# Reading a Nanobody Interface on a Cold-Shock Protein

## The target and its site

The target is a cold-shock protein from Nocardia, possibly a single domain of it. Cold-shock proteins are best known for binding single-stranded nucleic acids.

Target sequence: MSPAPVSQVERCSGVVSWFDAAKGFGFLVADDDPVPVFVAYTGIEGPGYRTLHAGQVVTFERTVGPRGPEAGAVRAAS

The site combines three surfaces. Strand residues Ser13, Gly14, Val15, Val29, Ala30, Gly55, Val57 and Thr59 give a largely nonpolar face. Beside it lies an acidic loop, Asp31 to Asp33, followed by Pro34. The chain's last residues, Arg75 to Ser78, form the third surface.

The binder is a nanobody, numbered sequentially along the chain shown.

Starting sequence: QVQLQESGGGLVQAGGSLRLSCAASGTISSIIIMGWYRQAPGKERELVAGIFSSGRTIYADSVKSRFTISRDNAKNTVYLQMNSLKPEDTAVYYCAAVDGRGGLKVYWGQGTQVTVSS

Every structure and every verdict on binding below comes from computation, not from an experiment.

In the starting model, the first binding loop (CDR1) places Ile32 on target Ser13 and Ile33 on target Val57. In CDR2, Phe52 covers Gly14, Val15 and Asp31, while Ser54 and Arg56 reach the acidic loop and Ile58 rests on Val15. CDR3 supplies Val98, Leu104 and Val106. From the framework, Tyr37 hydrogen-bonds to the backbone of Gly55, and Leu47 lies against the same residue.

## CDR3 and the target's last residues

The first design carries p.Arg101Pro + p.Leu104Thr + p.Val106Ile. Computed binding goes down sharply, so the start remains the running best. There, binder Leu104 lies against target Val58, Thr59, Arg75, Ala76 and Ala77, and Val106 meets Ala77; Arg101 has no steady contact. The variant's own contacts cannot be read with confidence. A likely factor is that threonine is smaller and more polar than leucine on this mostly nonpolar patch.

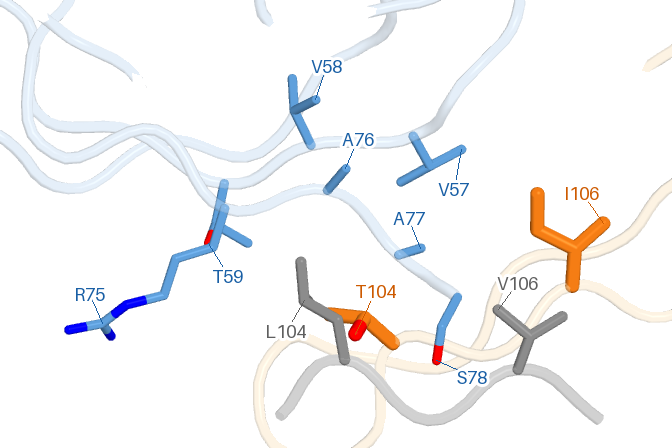
Close-up of p.Leu104Thr and p.Val106Ile near target Val57 to Thr59 and Arg75 to Ser78, with the old side chain gray, the new one orange and the target's residues blue. Each close-up shows one of several predicted models, with close polar atoms joined by dashes; the text goes by what most predictions agree on, which may be fewer bonds.

## CDR2 between the strands and the acidic loop

The next design combines p.Arg56Tyr + p.Ile58Glu + p.Leu104Val. It is predicted to be strongly harmful, and the start is kept. Before the change, the Arg56 side chain hydrogen-bonds to the backbone of Ala30 and lies along Asp31 and Pro34, while Ile58 sits on Val15. The model gives no reliable placement for the replacements. Glutamate probably suits position 58 poorly, since it brings a negative charge to a nonpolar contact, but the three mutations are not separated.

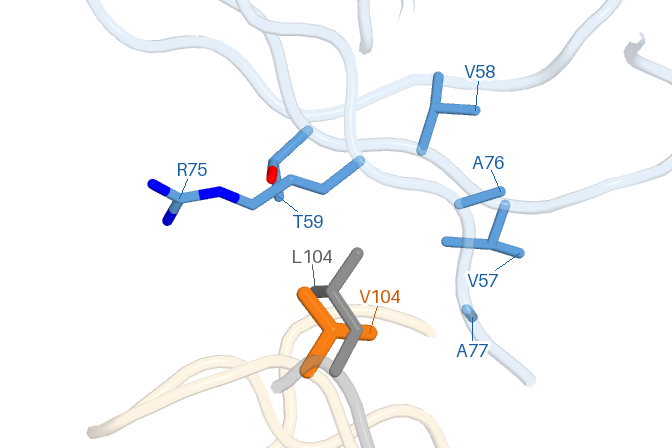
Close-up of p.Leu104Val, laid onto the earlier design's pose, near target Val57, Val58, Thr59, Arg75, Ala76 and Ala77.

With p.Phe52Leu + p.Arg56Val, predicted binding is reduced, though less severely than in the two designs before it. The running best does not change. Phe52 had covered Gly14, Val15 and Asp31, and Arg56 had held the acidic loop. Where the new side chains settle is uncertain. Valine can offer neither a positive charge nor a side-chain hydrogen bond, which may account for part of the drop.

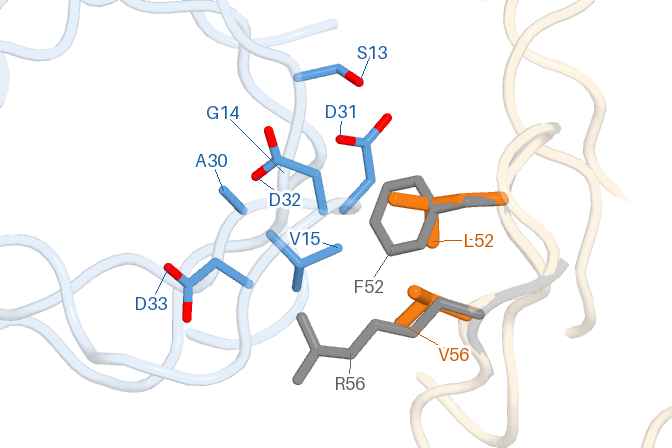
Close-up of p.Phe52Leu and p.Arg56Val, laid onto the earlier design's pose, near target Ser13 to Val15 and Ala30 to Asp33.

The design p.Ile33Leu + p.Phe52Tyr + p.Val106Ile touches all three loops. Computed binding falls sharply, leaving the start in place. The original residues meet Val57 (Ile33), Gly14, Val15 and Asp31 (Phe52), and Ala77 (Val106). No dependable contacts are available for the new ones. Tyrosine adds a polar hydroxyl to a ring that faces mainly nonpolar residues, a possible cost, but the contacts do not show which mutation matters most.

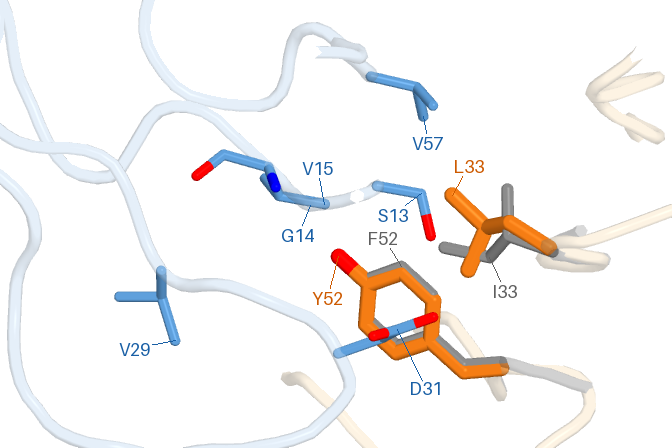
Close-up of p.Phe52Tyr and p.Ile33Leu, laid onto the earlier design's pose, near target Ser13, Gly14, Val15, Val29, Asp31 and Val57.

Next comes p.Phe52Val + p.Arg56Gly, whose predicted binding is much reduced; the start is still the reference. Both positions lose bulk, and glycine has no side chain at all. The contacts of Arg56 with Ala30, Asp31 and Pro34 therefore have nothing to replace them, a plausible reason for the result. The modelled pose is too uncertain to say more.

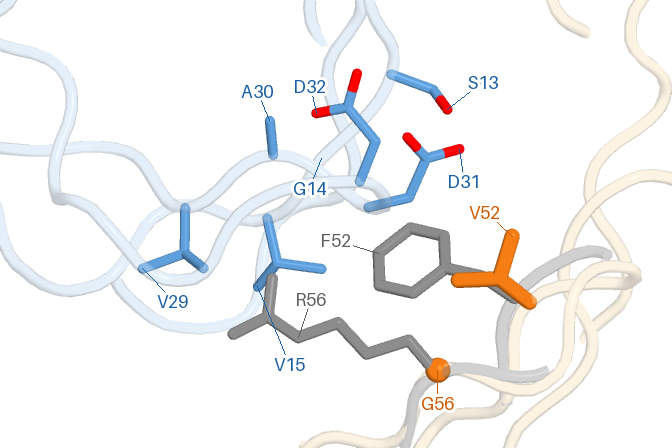
Close-up of p.Phe52Val and p.Arg56Gly, laid onto the earlier design's pose, near target Ser13 to Val15 and Val29 to Asp32.

The design p.Phe52Tyr + p.Ser54Leu + p.Val98Leu is also predicted to be strongly harmful, and it is set aside. In the start, the Ser54 side chain hydrogen-bonds to the backbone of Asp31, and Val98 lies on Val57. Leucine at 54 cannot form such a bond, which probably hurts beside the acidic loop. Its actual placement, like that of Tyr52 and Leu98, is unresolved.

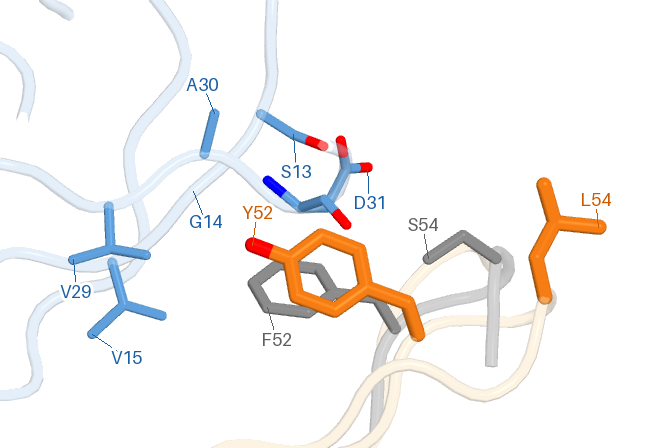
Close-up of p.Phe52Tyr and p.Ser54Leu, laid onto the earlier design's pose, near target Ser13 to Val15 and Val29 to Asp31.

## CDR1 and CDR2 across the strand face

In p.Ile33Phe + p.Phe52Leu + p.Gly103Thr, computed binding goes up by a large margin, and this design becomes the running best. Phe33 now covers Val15 as well as Val57, while Leu52 keeps the contacts Phe52 had with Gly14, Val15 and Asp31. Thr103 makes only light contact with Ala76 and Ser78. Elsewhere, Ser53 and Ser54 gain hydrogen bonds to Asp31 and Val98 reaches Ala77, while Ile32 gives up its packing on Ser13. The larger nonpolar surface of Phe33 may well contribute, but the gain belongs to the three mutations together.

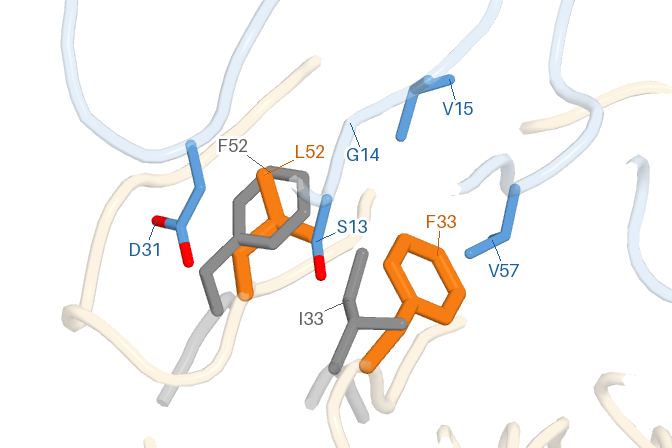
Close-up of p.Phe52Leu and p.Ile33Phe near target Ser13, Gly14, Val15, Asp31 and Val57.

From this new reference, p.Phe33Val + p.Ile58Leu sends computed binding down sharply, and the reference stands. Phe33 had spanned Val15 and Val57, and Ile58 had rested on Val15. Valine is much smaller than phenylalanine and probably covers less of that pair. The new contacts are not predicted reliably, and the share due to Leu58 is unknown.

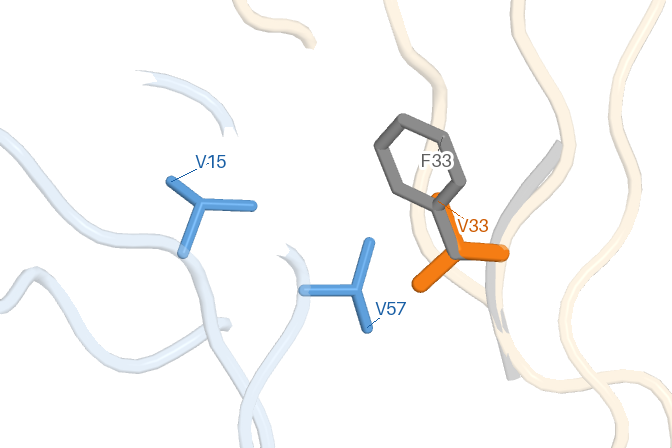
Close-up of p.Phe33Val near target Val15 and Val57.

For p.Leu52His + p.Leu104Met, predicted binding is greatly reduced, and the design is not carried forward. Leu52 lies on Gly14, Val15 and Asp31. Leu104 covers target Val58, Thr59, Arg75, Ala76 and Ala77, and its backbone now pairs with that of Ser78. Histidine is more polar than leucine, a likely drawback against the strand face. Neither new side chain has a trustworthy position.

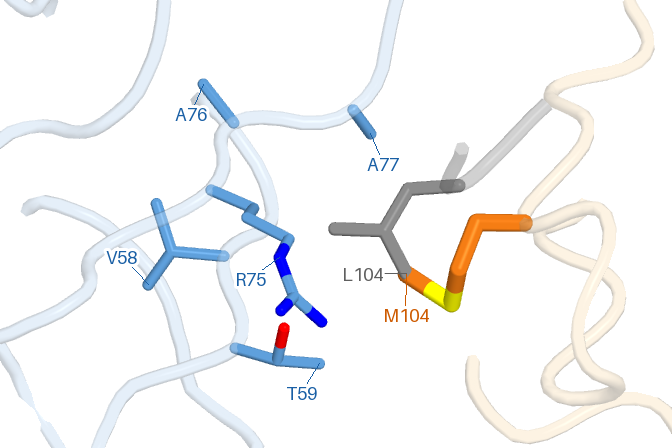
Close-up of p.Leu104Met, laid onto the earlier design's pose, near target Val58, Thr59, Arg75, Ala76 and Ala77.

## Arg56 and the CDR3 contacts

The design p.Arg56Lys + p.Thr103Tyr + p.Leu104Phe is predicted to be strongly harmful, so the running best holds. In that reference, the Arg56 side chain hydrogen-bonds to the backbones of Ala30 and Asp33 and lies along Asp31, Asp33 and Pro34. Lysine keeps the positive charge, so loss of charge cannot explain this result. The added bulk at 103 and 104 may be hard to fit, but the uncertain pose leaves the cause open.

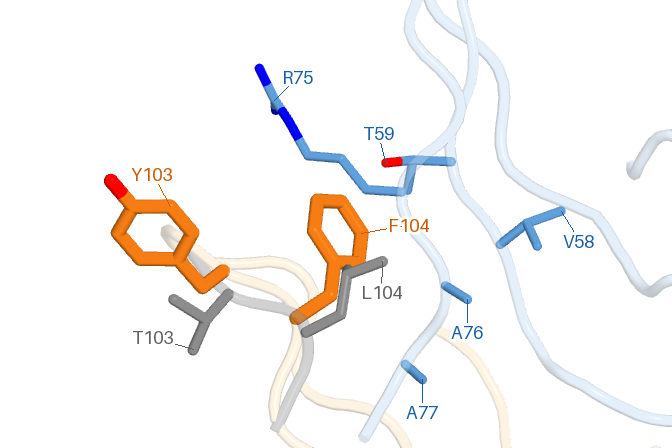
Close-up of p.Leu104Phe and p.Thr103Tyr, laid onto the earlier design's pose, near target Val58, Thr59, Arg75, Ala76 and Ala77.

In p.Arg56His + p.Leu104Tyr, computed binding drops steeply, and the earlier design is retained. The same two anchors are altered: Arg56 at the acidic loop and Leu104 at the target's last residues. Tyrosine is larger and more polar than leucine, which may suit the second patch badly. No confident contacts replace the old ones, and the two effects cannot be told apart.

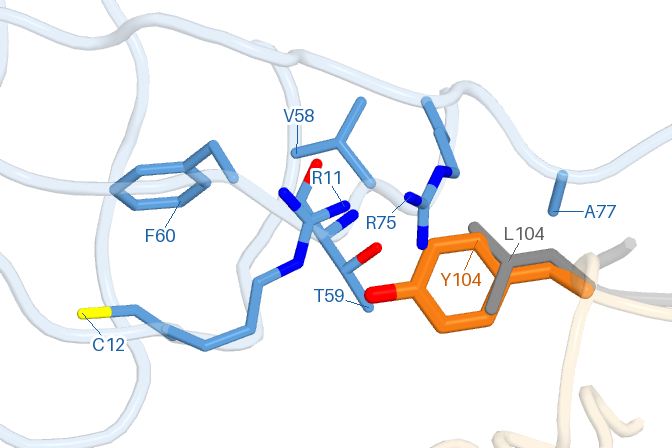
Close-up of p.Leu104Tyr, laid onto the earlier design's pose, near target Arg11, Cys12, Val58, Thr59, Phe60, Arg75 and Ala77.

With p.Val98Tyr + p.Gly102Ser, predicted binding is again far lower, and the running best is unchanged. Val98 lies on Val57 and Ala77, whereas Gly102 only grazes Arg75. Tyrosine is much bulkier than valine and probably does not fit the same space. The model does not settle where it goes instead.

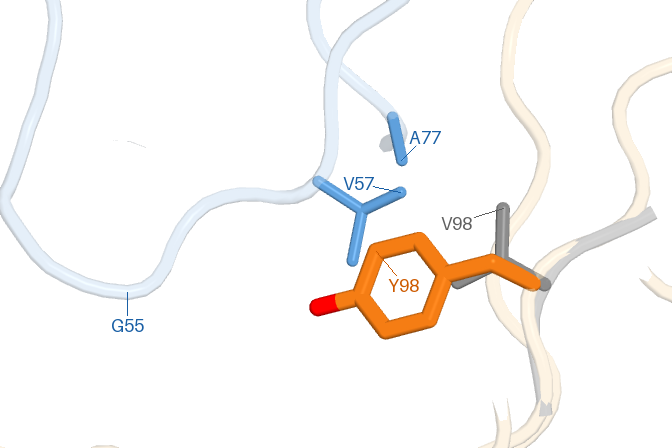
Close-up of p.Val98Tyr, laid onto the earlier design's pose, near target Gly55, Val57 and Ala77.

The design p.Leu52Val + p.Leu104Val + p.Val106Ser is predicted to be strongly harmful and is dropped. Val106 had met Ala77 and Ser78, with a further backbone-to-backbone hydrogen bond to Ser78. All three replacements are smaller than the originals, so a loss of nonpolar contact is a reasonable inference. Their modelled positions are not dependable.

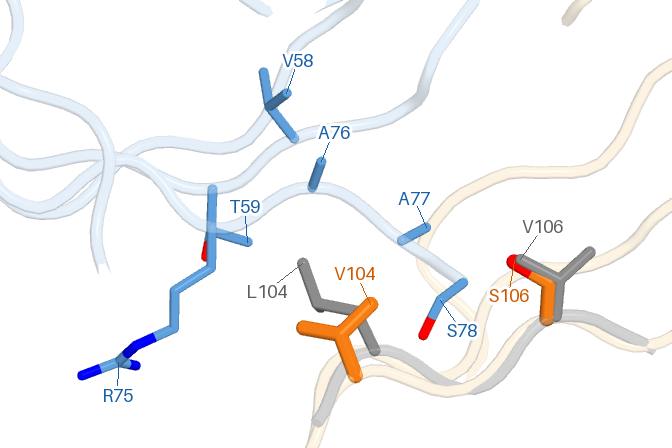
Close-up of p.Leu104Val and p.Val106Ser, laid onto the earlier design's pose, near target Val58, Thr59 and Arg75 to Ser78.

## CDR2 and CDR3 side by side

For p.Leu52Ile + p.Ile58Glu, computed binding goes down sharply, and the reference stays as it was. Leu52 had covered Gly14, Val15 and Asp31, with Ile58 on Val15. The negative charge of glutamate is again a likely problem at a nonpolar contact. The effect of isoleucine at 52 remains hidden behind it, and the pose is unclear.

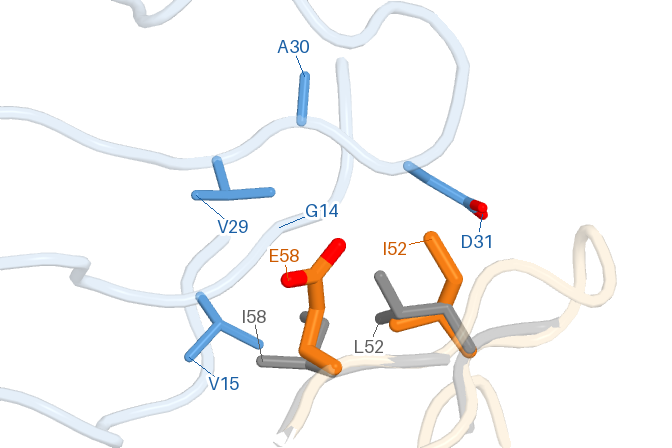
Close-up of p.Leu52Ile and p.Ile58Glu, laid onto the earlier design's pose, near target Gly14, Val15, Val29, Ala30 and Asp31.

In p.Ile58Leu + p.Thr103Val + p.Leu104Met, predicted binding is much reduced, and nothing is carried forward. Ile58 had packed against Val15 and Leu104 against the target's last residues, while Thr103 had touched Ala76 and Ser78 only lightly. Every new side chain is nonpolar, and none has a confident placement. The contacts do not explain the size of the fall.

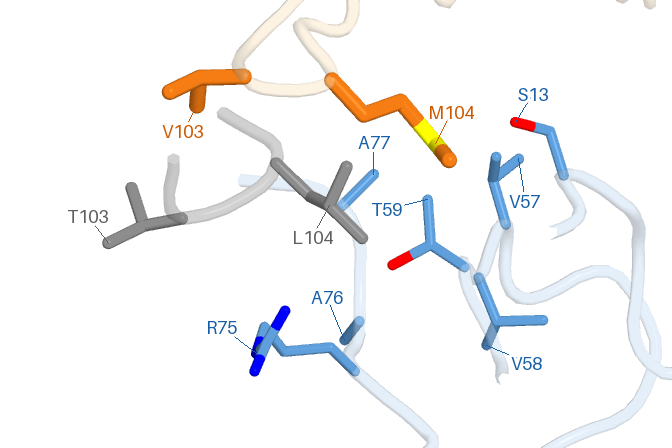
Close-up of p.Leu104Met and p.Thr103Val near target Ser13, Val57, Val58, Thr59, Arg75, Ala76 and Ala77.

The design p.Ile32Leu + p.Leu52Tyr + p.Leu104Ile also takes computed binding steeply down, so the running best survives. Ile32 had made only slight contact with Ser13, Val57 and Thr59; Leu52 and Leu104 had carried much more. Tyrosine's polar hydroxyl may be unwelcome at 52, but the uncertain pose cannot assign the loss to one mutation.

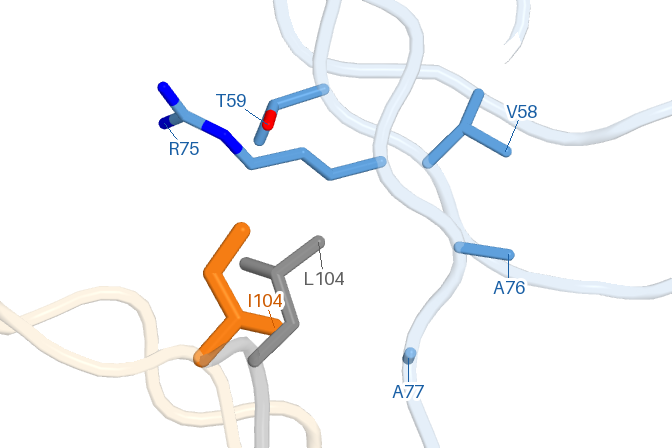
Close-up of p.Leu104Ile, laid onto the earlier design's pose, near target Val58, Thr59, Arg75, Ala76 and Ala77.

With p.Ile58Val + p.Gly102Asp, predicted binding is improved, a plain gain, and this design becomes the running best. Binder Val58 now packs on target Val29, where Ile58 had packed on Val15. Asp102 touches Arg75 as lightly as Gly102 did, although their opposite charges may help. Leu104 loses its contact with target Val58. The two mutations are not isolated, so neither can claim the gain.

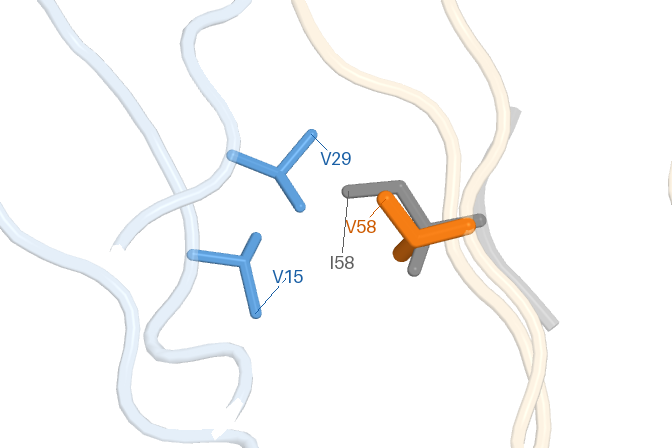
Close-up of p.Ile58Val near target Val15 and Val29.

## The whole interface

The last design is the best overall, with predicted binding far above the start. It carries p.Ile33Phe + p.Phe52Leu + p.Ile58Val + p.Gly102Asp + p.Gly103Thr.

Final sequence: QVQLQESGGGLVQAGGSLRLSCAASGTISSIIFMGWYRQAPGKERELVAGILSSGRTVYADSVKSRFTISRDNAKNTVYLQMNSLKPEDTAVYYCAAVDGRDTLKVYWGQGTQVTVSS

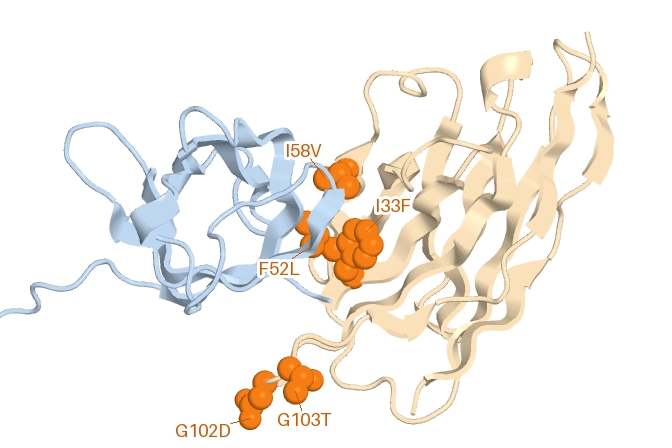
The whole final complex, with the target pale blue, the binder pale orange and the side chains that differ from the start shown as orange spheres.

## What this target wants from a binder

On the strand face, the predictions favor nonpolar side chains. Phenylalanine at 33 spans Val15 and Val57, and both leucine and valine there accompany losses. Leucine at 52 serves well beside Phe33, although it also appears in a weaker design alongside the loss of Arg56. Tyrosine, histidine, valine and isoleucine at 52 occur only in designs predicted to be worse. At 58, valine accompanies a gain, while glutamate and leucine accompany losses.

At the acidic loop, the predictions favor keeping Arg56, along with Ser53 and Ser54, which hydrogen-bond to Asp31. Tyrosine, valine, glycine, lysine and histidine at 56 all come with reduced predicted binding, so positive charge alone may not be enough.

At the target's last residues, they favor Leu104, supported by Val98 and Val106. Every replacement tried at these three positions appears in a design predicted to be worse, though never alone. Threonine at 103 and aspartate at 102 are compatible with the best design, but their own contributions are unproven.

The main things to avoid are a negative charge at 58, the loss of Arg56, and swaps at 104, even to similar nonpolar residues. Because the mutations always came in groups, these are leanings of the predictions, not settled rules.